# Side-chain swaps in a minibinder for a bacterial DUF2147 protein

The site on this bacterial DUF2147 domain-containing protein mixes aromatic and aliphatic side chains with acidic ones. A binder must cover the nonpolar surface without depriving the carboxylates of polar partners.

Target: MYKQIFMTLIFSVFFGFISRAQQAAIIGKWKTPDKDIIEFYAEGAVFTARQISAETEKDKGNNNKIIAKELKLTAAKVFEGIVIDPKDNKTYHGRFTVNGADTELNLKVKWGILSFNETWTRVN

Starting binder, 67 residues: DAWVALLFLAEAYEAGDEERVREIVRNNREALKELKEMLKENEKRMKGFLVLKHIKRSIKILEELLQ

All structures and effects described here come from computational prediction, not measurement. Each trial swaps binder residues in the running best, initially the starting design.

## Trial 1: p.Phe49Tyr + p.Lys53Asn

Binder loop residue Phe49 hydrogen-bonds through its backbone to target Asp85, while Lys53, in helix 3, forms salt bridges with target Asp34 and Glu118. As modeled, the pair appears to impair binding. No reliable pose emerges, but losing the positive charge may contribute.

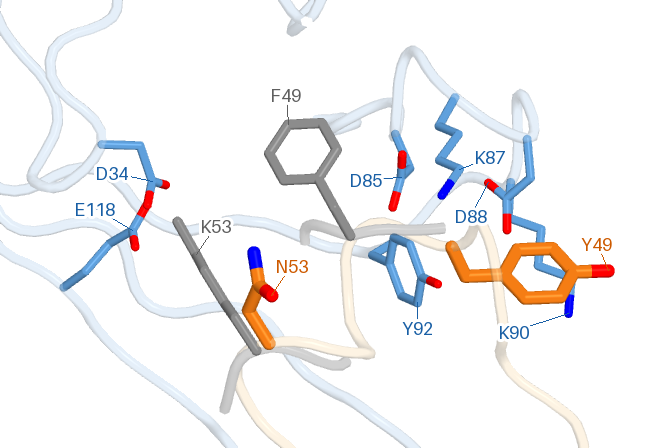
Swaps p.Phe49Tyr + p.Lys53Asn overlaid on the earlier pose, with old side chains gray, new ones orange, and target residues, including Asp34, Asp85 and Glu118, blue. Here and below, any dashes link polar atoms that lie close in one sampled model; only those that persist from model to model count as bonds in the text.

## Trial 2: p.Lys53Tyr + p.His54Tyr

Beside the salt-bridging Lys53, binder His54 rests against target Phe116 and hydrogen-bonds to Glu118. Predicted affinity is compromised. The variant's placement is uncertain; two neutral, bulky rings plausibly suit this acidic patch poorly.

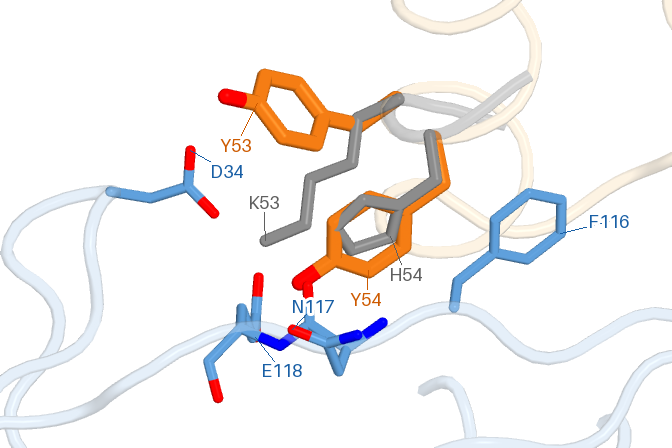
Swaps p.Lys53Tyr + p.His54Tyr on the earlier pose, near target Asp34, Phe116 and Glu118.

## Trial 3: p.Phe49Gln

Binder Phe49 engages target Asp85 through its backbone. The computed outcome is a gain, and the variant becomes the running best. Gln49 keeps that bond and adds contact with target Pro86 and Lys87. A flexible amide probably fits this polar loop better than a phenyl ring.

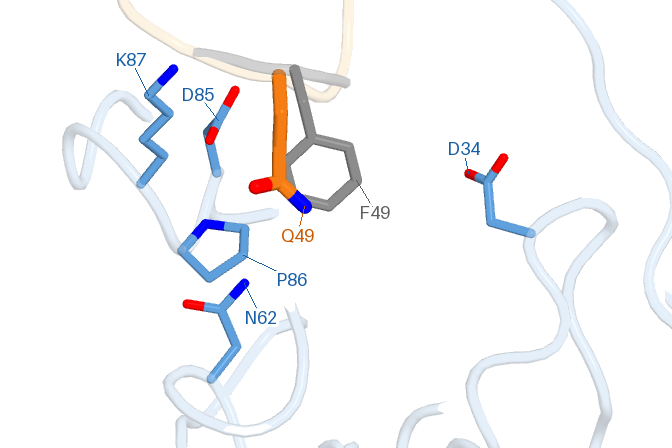
Swap p.Phe49Gln near target Asp85, Pro86 and Lys87.

## Trial 4: p.Met46His + p.Lys47Arg

In the binder loop, Met46 grazes target Tyr92, and Lys47 grazes target Lys87 and Asp88. Predicted binding is weaker than that of the running best. Both replacements remain peripheral, His46 also brushing target Asp88, and binder Gln49 gains a hydrogen bond to target Asn62. These contacts do not explain the loss.

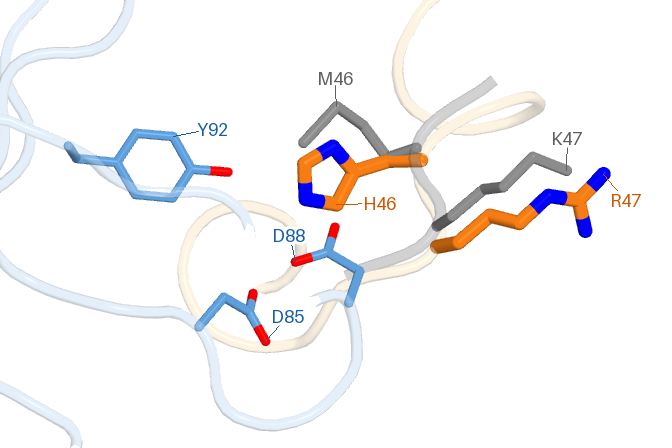
Swaps p.Met46His + p.Lys47Arg near target Asp85, Asp88 and Tyr92.

## Trial 5: p.Val51Trp + p.Ser58Asp

On binder helix 3, Val51 nestles among target Tyr92, Trp111 and Phe116, while Ser58 just reaches Phe116. Against the running best, the variant loses heavily on predicted affinity. It has no dependable pose. Tryptophan may overfill the aromatic pocket, and aspartate may put charge against a nonpolar ring.

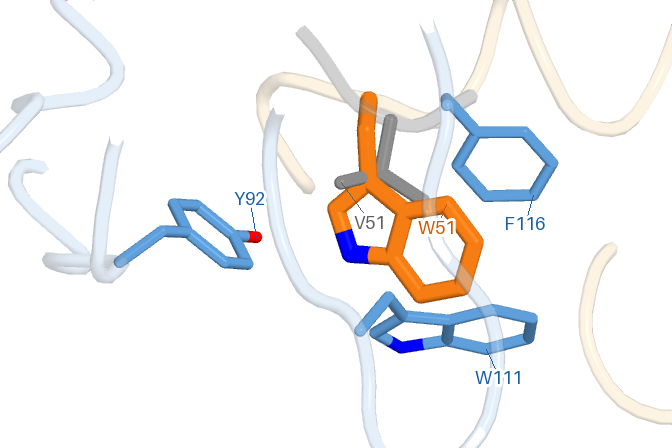
Swap p.Val51Trp on the earlier pose, among target Tyr92, Trp111 and Phe116.

## Trial 6: p.Asn42Glu + p.Leu50Ile

Asn42, in binder helix 2, contacts target Trp111. Binder loop residue Leu50 lies against target Asp85, Tyr92 and Val109, its backbone bonded to Asp85. In the model, these swaps appear to impair binding. Glu42 keeps its contact, but Ile50 loses Tyr92, and binder Val51 loses target Phe116. Branching nearer the backbone at position 50 may loosen the fit.

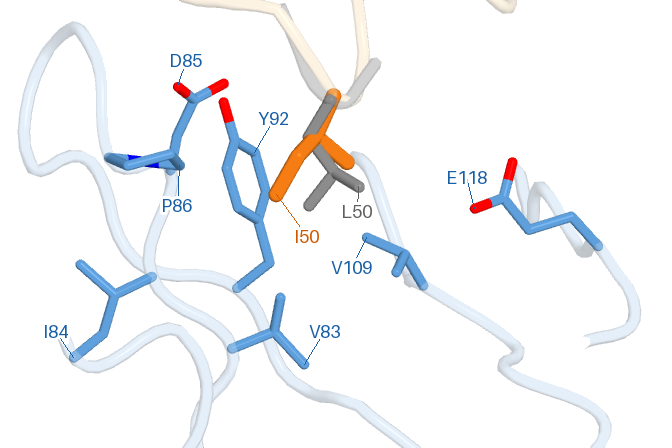
Swap p.Leu50Ile near target Asp85, Tyr92 and Val109.

## Trial 7: p.Gly48Arg + p.His54Asn

Binder loop residue Gly48 makes a backbone hydrogen bond to target Asp88, and His54 meets target Phe116. Expected affinity is severely compromised. With the pose unresolved, reduced loop freedom and lost ring contact are both possible causes.

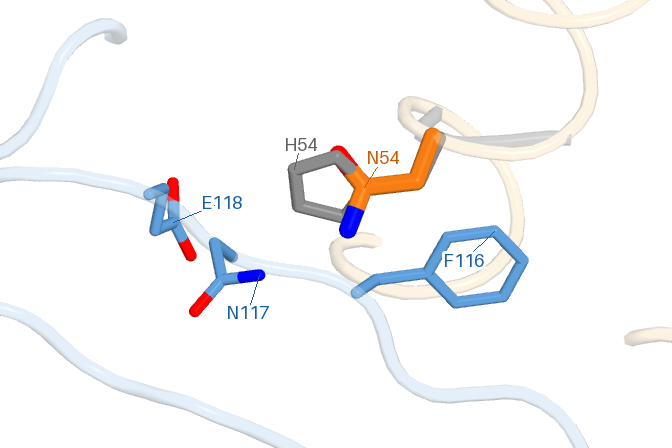
Swap p.His54Asn on the earlier pose, near target Phe116, Asn117 and Glu118.

## Trial 8: p.Lys47Trp + p.Val51Met

Binder Lys47 skims target Lys87 and Asp88, while Val51 occupies the target's aromatic pocket. The predicted outcome is a large loss. New contacts cannot be assigned reliably, though the pocket may prefer a compact, branched side chain to methionine.

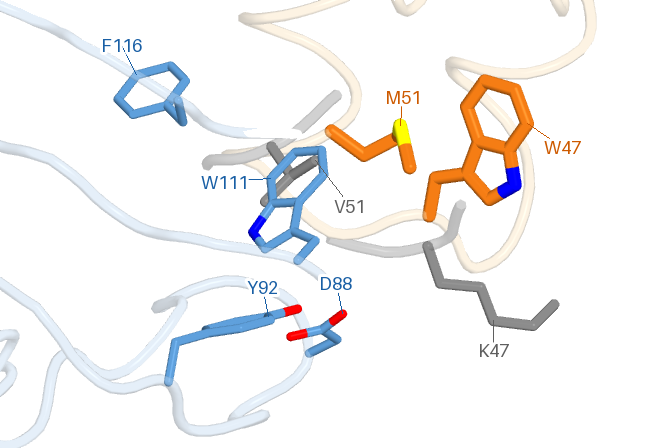
Swaps p.Lys47Trp + p.Val51Met near target Asp88, Tyr92, Trp111 and Phe116.

## Trial 9: p.Gly48Asn + p.His54Ser

Binder Gly48 bonds to target Asp88, and His54 covers target Phe116. Computed binding is far weaker than that of the running best. No trustworthy pose results; serine may be too short to reach Phe116, although the glycine swap could also matter.

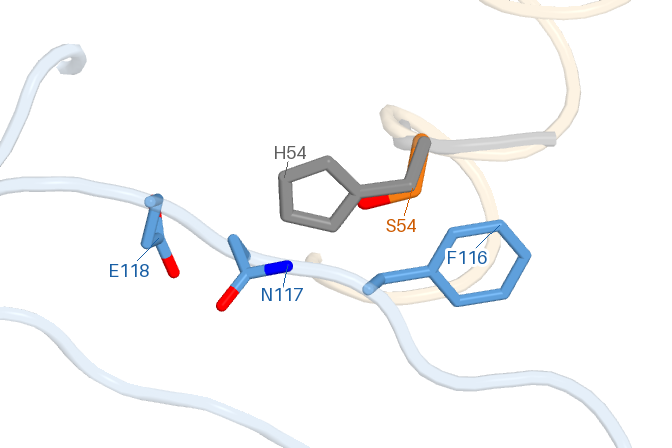
Swap p.His54Ser on the earlier pose, near target Phe116 and Glu118.

## Trial 10: p.His54Asn

Binder His54, which leans on target Phe116, now changes alone. The variant loses by a wide margin on predicted affinity. Its geometry is uncertain, but this swap alone suffices for the loss. A small amide probably cannot replace the imidazole against an aromatic ring.

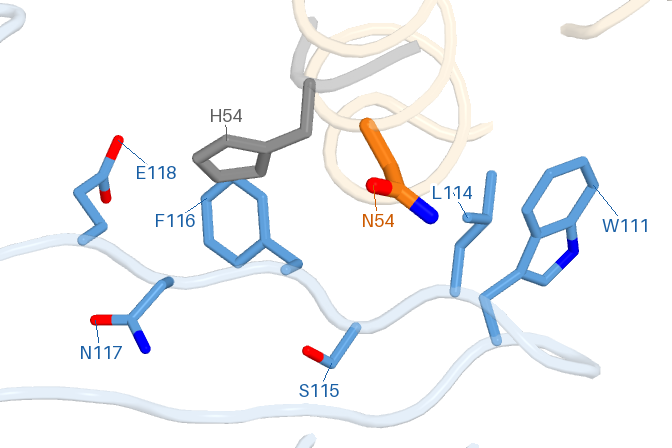
Swap p.His54Asn near target Trp111, Phe116 and Glu118.

## Trial 11: p.Trp3Met + p.Gly48Asn

Trp3, in binder helix 1, covers target Ile113 and Leu114, while Gly48 bonds to target Asp88. The modeled pair appears to impair binding greatly. The pose is unsettled, and reduced nonpolar cover may contribute. Every variant lacking Gly48 fares badly, suggesting that the loop needs glycine's backbone freedom, but none isolates it.

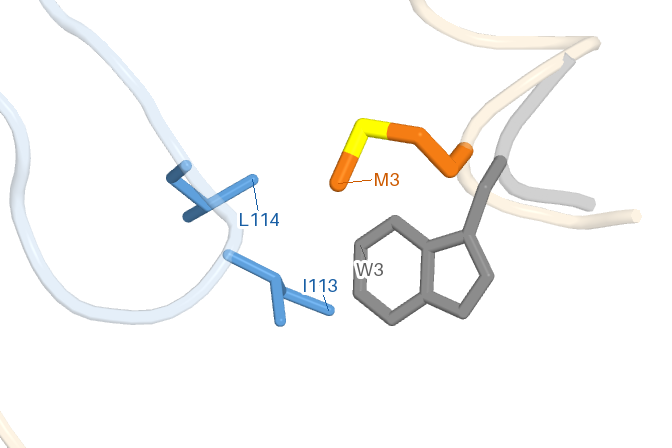
Swap p.Trp3Met on the earlier pose, near target Ile113 and Leu114.

## Trial 12: p.Lys53Arg + p.Ile55Leu

In binder helix 3, Lys53 pairs with target Asp34 and Glu118, and Ile55 abuts target Trp111. Predicted affinity is sharply compromised. No clear binding mode emerges. Since charge and hydrophobicity are preserved, shape likely matters at one or both positions.

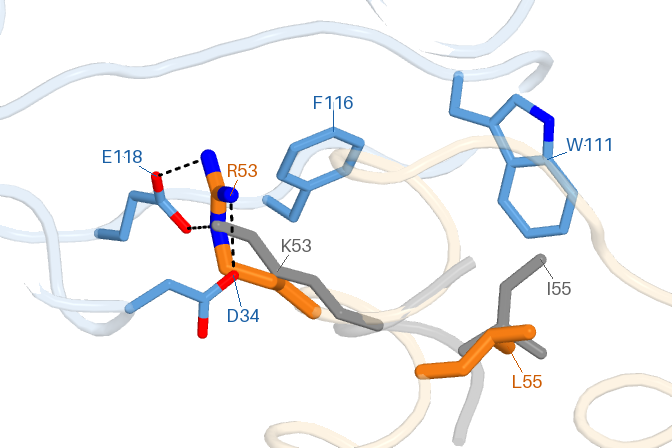
Swaps p.Lys53Arg + p.Ile55Leu near target Asp34, Trp111 and Glu118.

## Trial 13: p.Leu39Phe + p.Leu50Ile

Leu39, in binder helix 2, touches target Trp111; Leu50 touches target Asp85, Tyr92 and Val109. The computed outcome is a loss. Binder Phe39 and Leu6 both reach target Leu114, and Gln49 bonds to target Asn62. Yet Ile50 again gives up Tyr92, which may outweigh those additions.

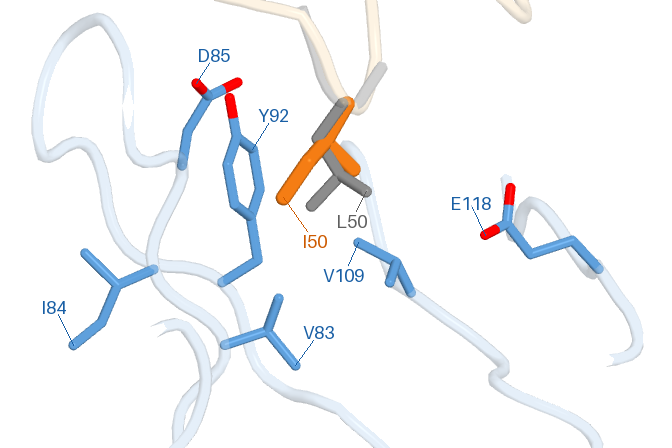
Swap p.Leu50Ile near target Val83, Asp85, Tyr92 and Val109.

## Trial 14: p.Lys47Tyr + p.Ile55Phe

Binder Lys47 lightly contacts target Lys87 and Asp88, and Ile55 sits against target Trp111. Binding is predicted to be much weaker than that of the running best. Placement is unreliable, but a rigid phenyl ring might crowd Trp111.

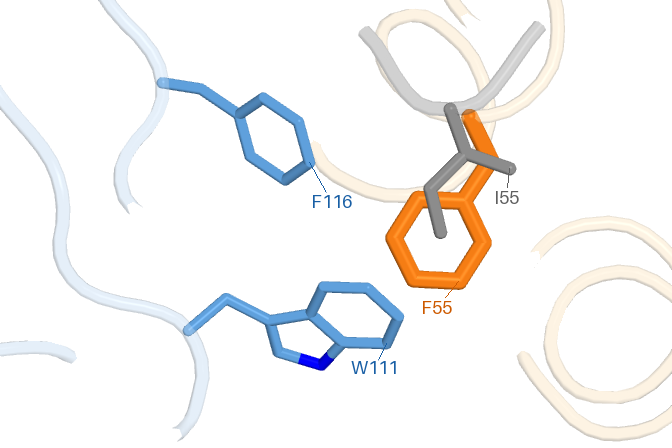
Swap p.Ile55Phe on the earlier pose, near target Trp111 and Phe116.

## Trial 15: p.Leu7Lys + p.Ala10Leu

Neither Leu7 nor Ala10, in binder helix 1, contacts the target steadily. The variant wins decisively on predicted affinity and becomes the running best. Lys7 grazes target Ile113 and Leu114, Leu10 grazes Leu114, and binder Leu6 settles against Leu114. Such light contacts hardly explain so large a gain; the pair may seat the helix better.

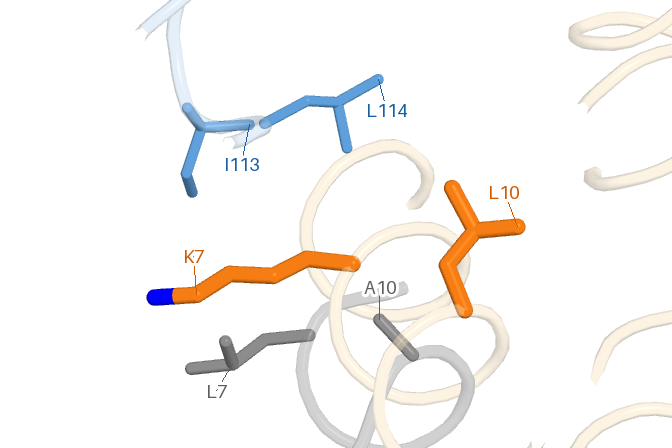
Swaps p.Leu7Lys + p.Ala10Leu near target Ile113 and Leu114, with the old binder overlaid on the new pose.

## Trial 16: p.Asn42Glu + p.Val51Ile

Binder Asn42 meets target Trp111, and Val51 meets target Tyr92, Trp111 and Phe116. As modeled, the pair appears to enhance binding, and both swaps carry forward. Those contacts persist, and Ile51 adds target Val109. Binder Met46 gains target Trp111, Leu50 trades target Val109 for Val83, and Ile55 loses target Phe116. One extra carbon may fill the pocket better, though Glu42 could share the credit.

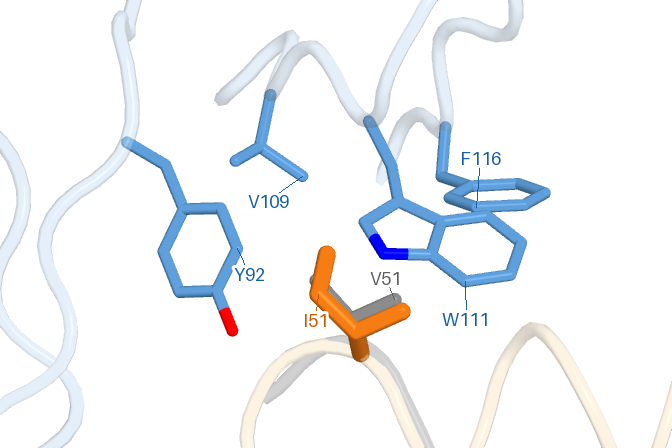
Swap p.Val51Ile among target Tyr92, Val109, Trp111 and Phe116.

## Trial 17: p.Lys7Tyr + p.Ile55Val

Binder Lys7 skims target Ile113 and Leu114, while Ile55 adjoins target Trp111. The predicted outcome is a large loss. Tyr7 lies against Leu114 and Val55 retains Trp111, but binder Leu50 loses target Val83. Valine may pack less fully, although the contacts leave the size of the loss unexplained.

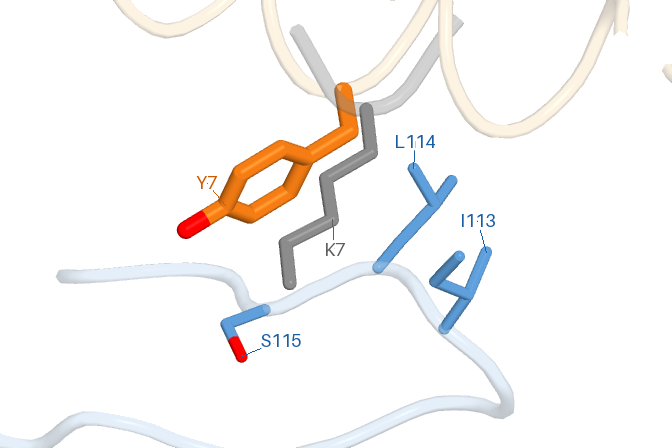
Swap p.Lys7Tyr near target Ile113, Leu114 and Ser115.

## The overall best: p.Leu7Lys + p.Ala10Leu + p.Asn42Glu + p.Phe49Gln + p.Val51Ile

The design from trial 16 has a confidently modeled interface and is predicted to bind far better than the start.

Final binder: DAWVALKFLLEAYEAGDEERVREIVRNNREALKELKEMLKEEEKRMKGQLILKHIKRSIKILEELLQ

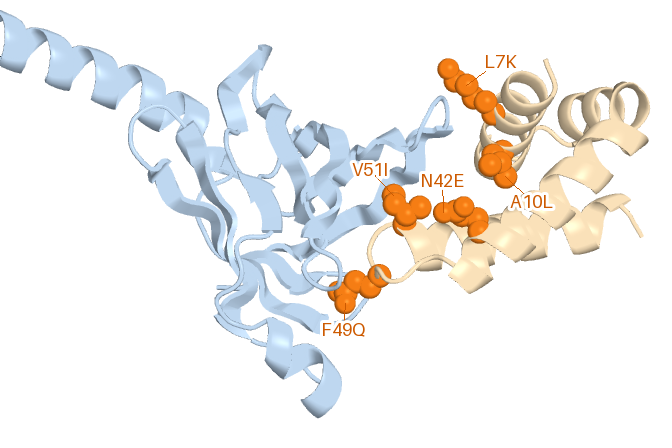
The final complex, with the target pale blue, the binder pale orange, and side chains that differ from the start as orange spheres.

## What this target wants

The predictions favor closely fitted aliphatic side chains against the target's aromatic strands: leucine at binder position 50 and isoleucine at 51 and 55. Binder Leu39, Glu42 and Met46 complete the cover of target Trp111.

At the polar rim, they favor binder Lys53 between target Asp34 and Glu118, and His54 against target Phe116 with a hydrogen bond to Glu118. The backbone of binder Gly48, Gln49 and Leu50 engages target Asp88 and Asp85, with glutamine preferred over phenylalanine at 49. In helix 1, binder Trp3, Val4 and Leu6 cover target Ile113 and Leu114, and Lys7 and Leu10 are favored as a pair.

The clearest swap to avoid is p.His54Asn. Paired swaps also argue, less directly, against replacing binder Gly48, Lys53 or Ile55, placing isoleucine at 50, or putting tryptophan or methionine at 51. Matching charge or hydrophobicity alone does not preserve predicted binding at this site.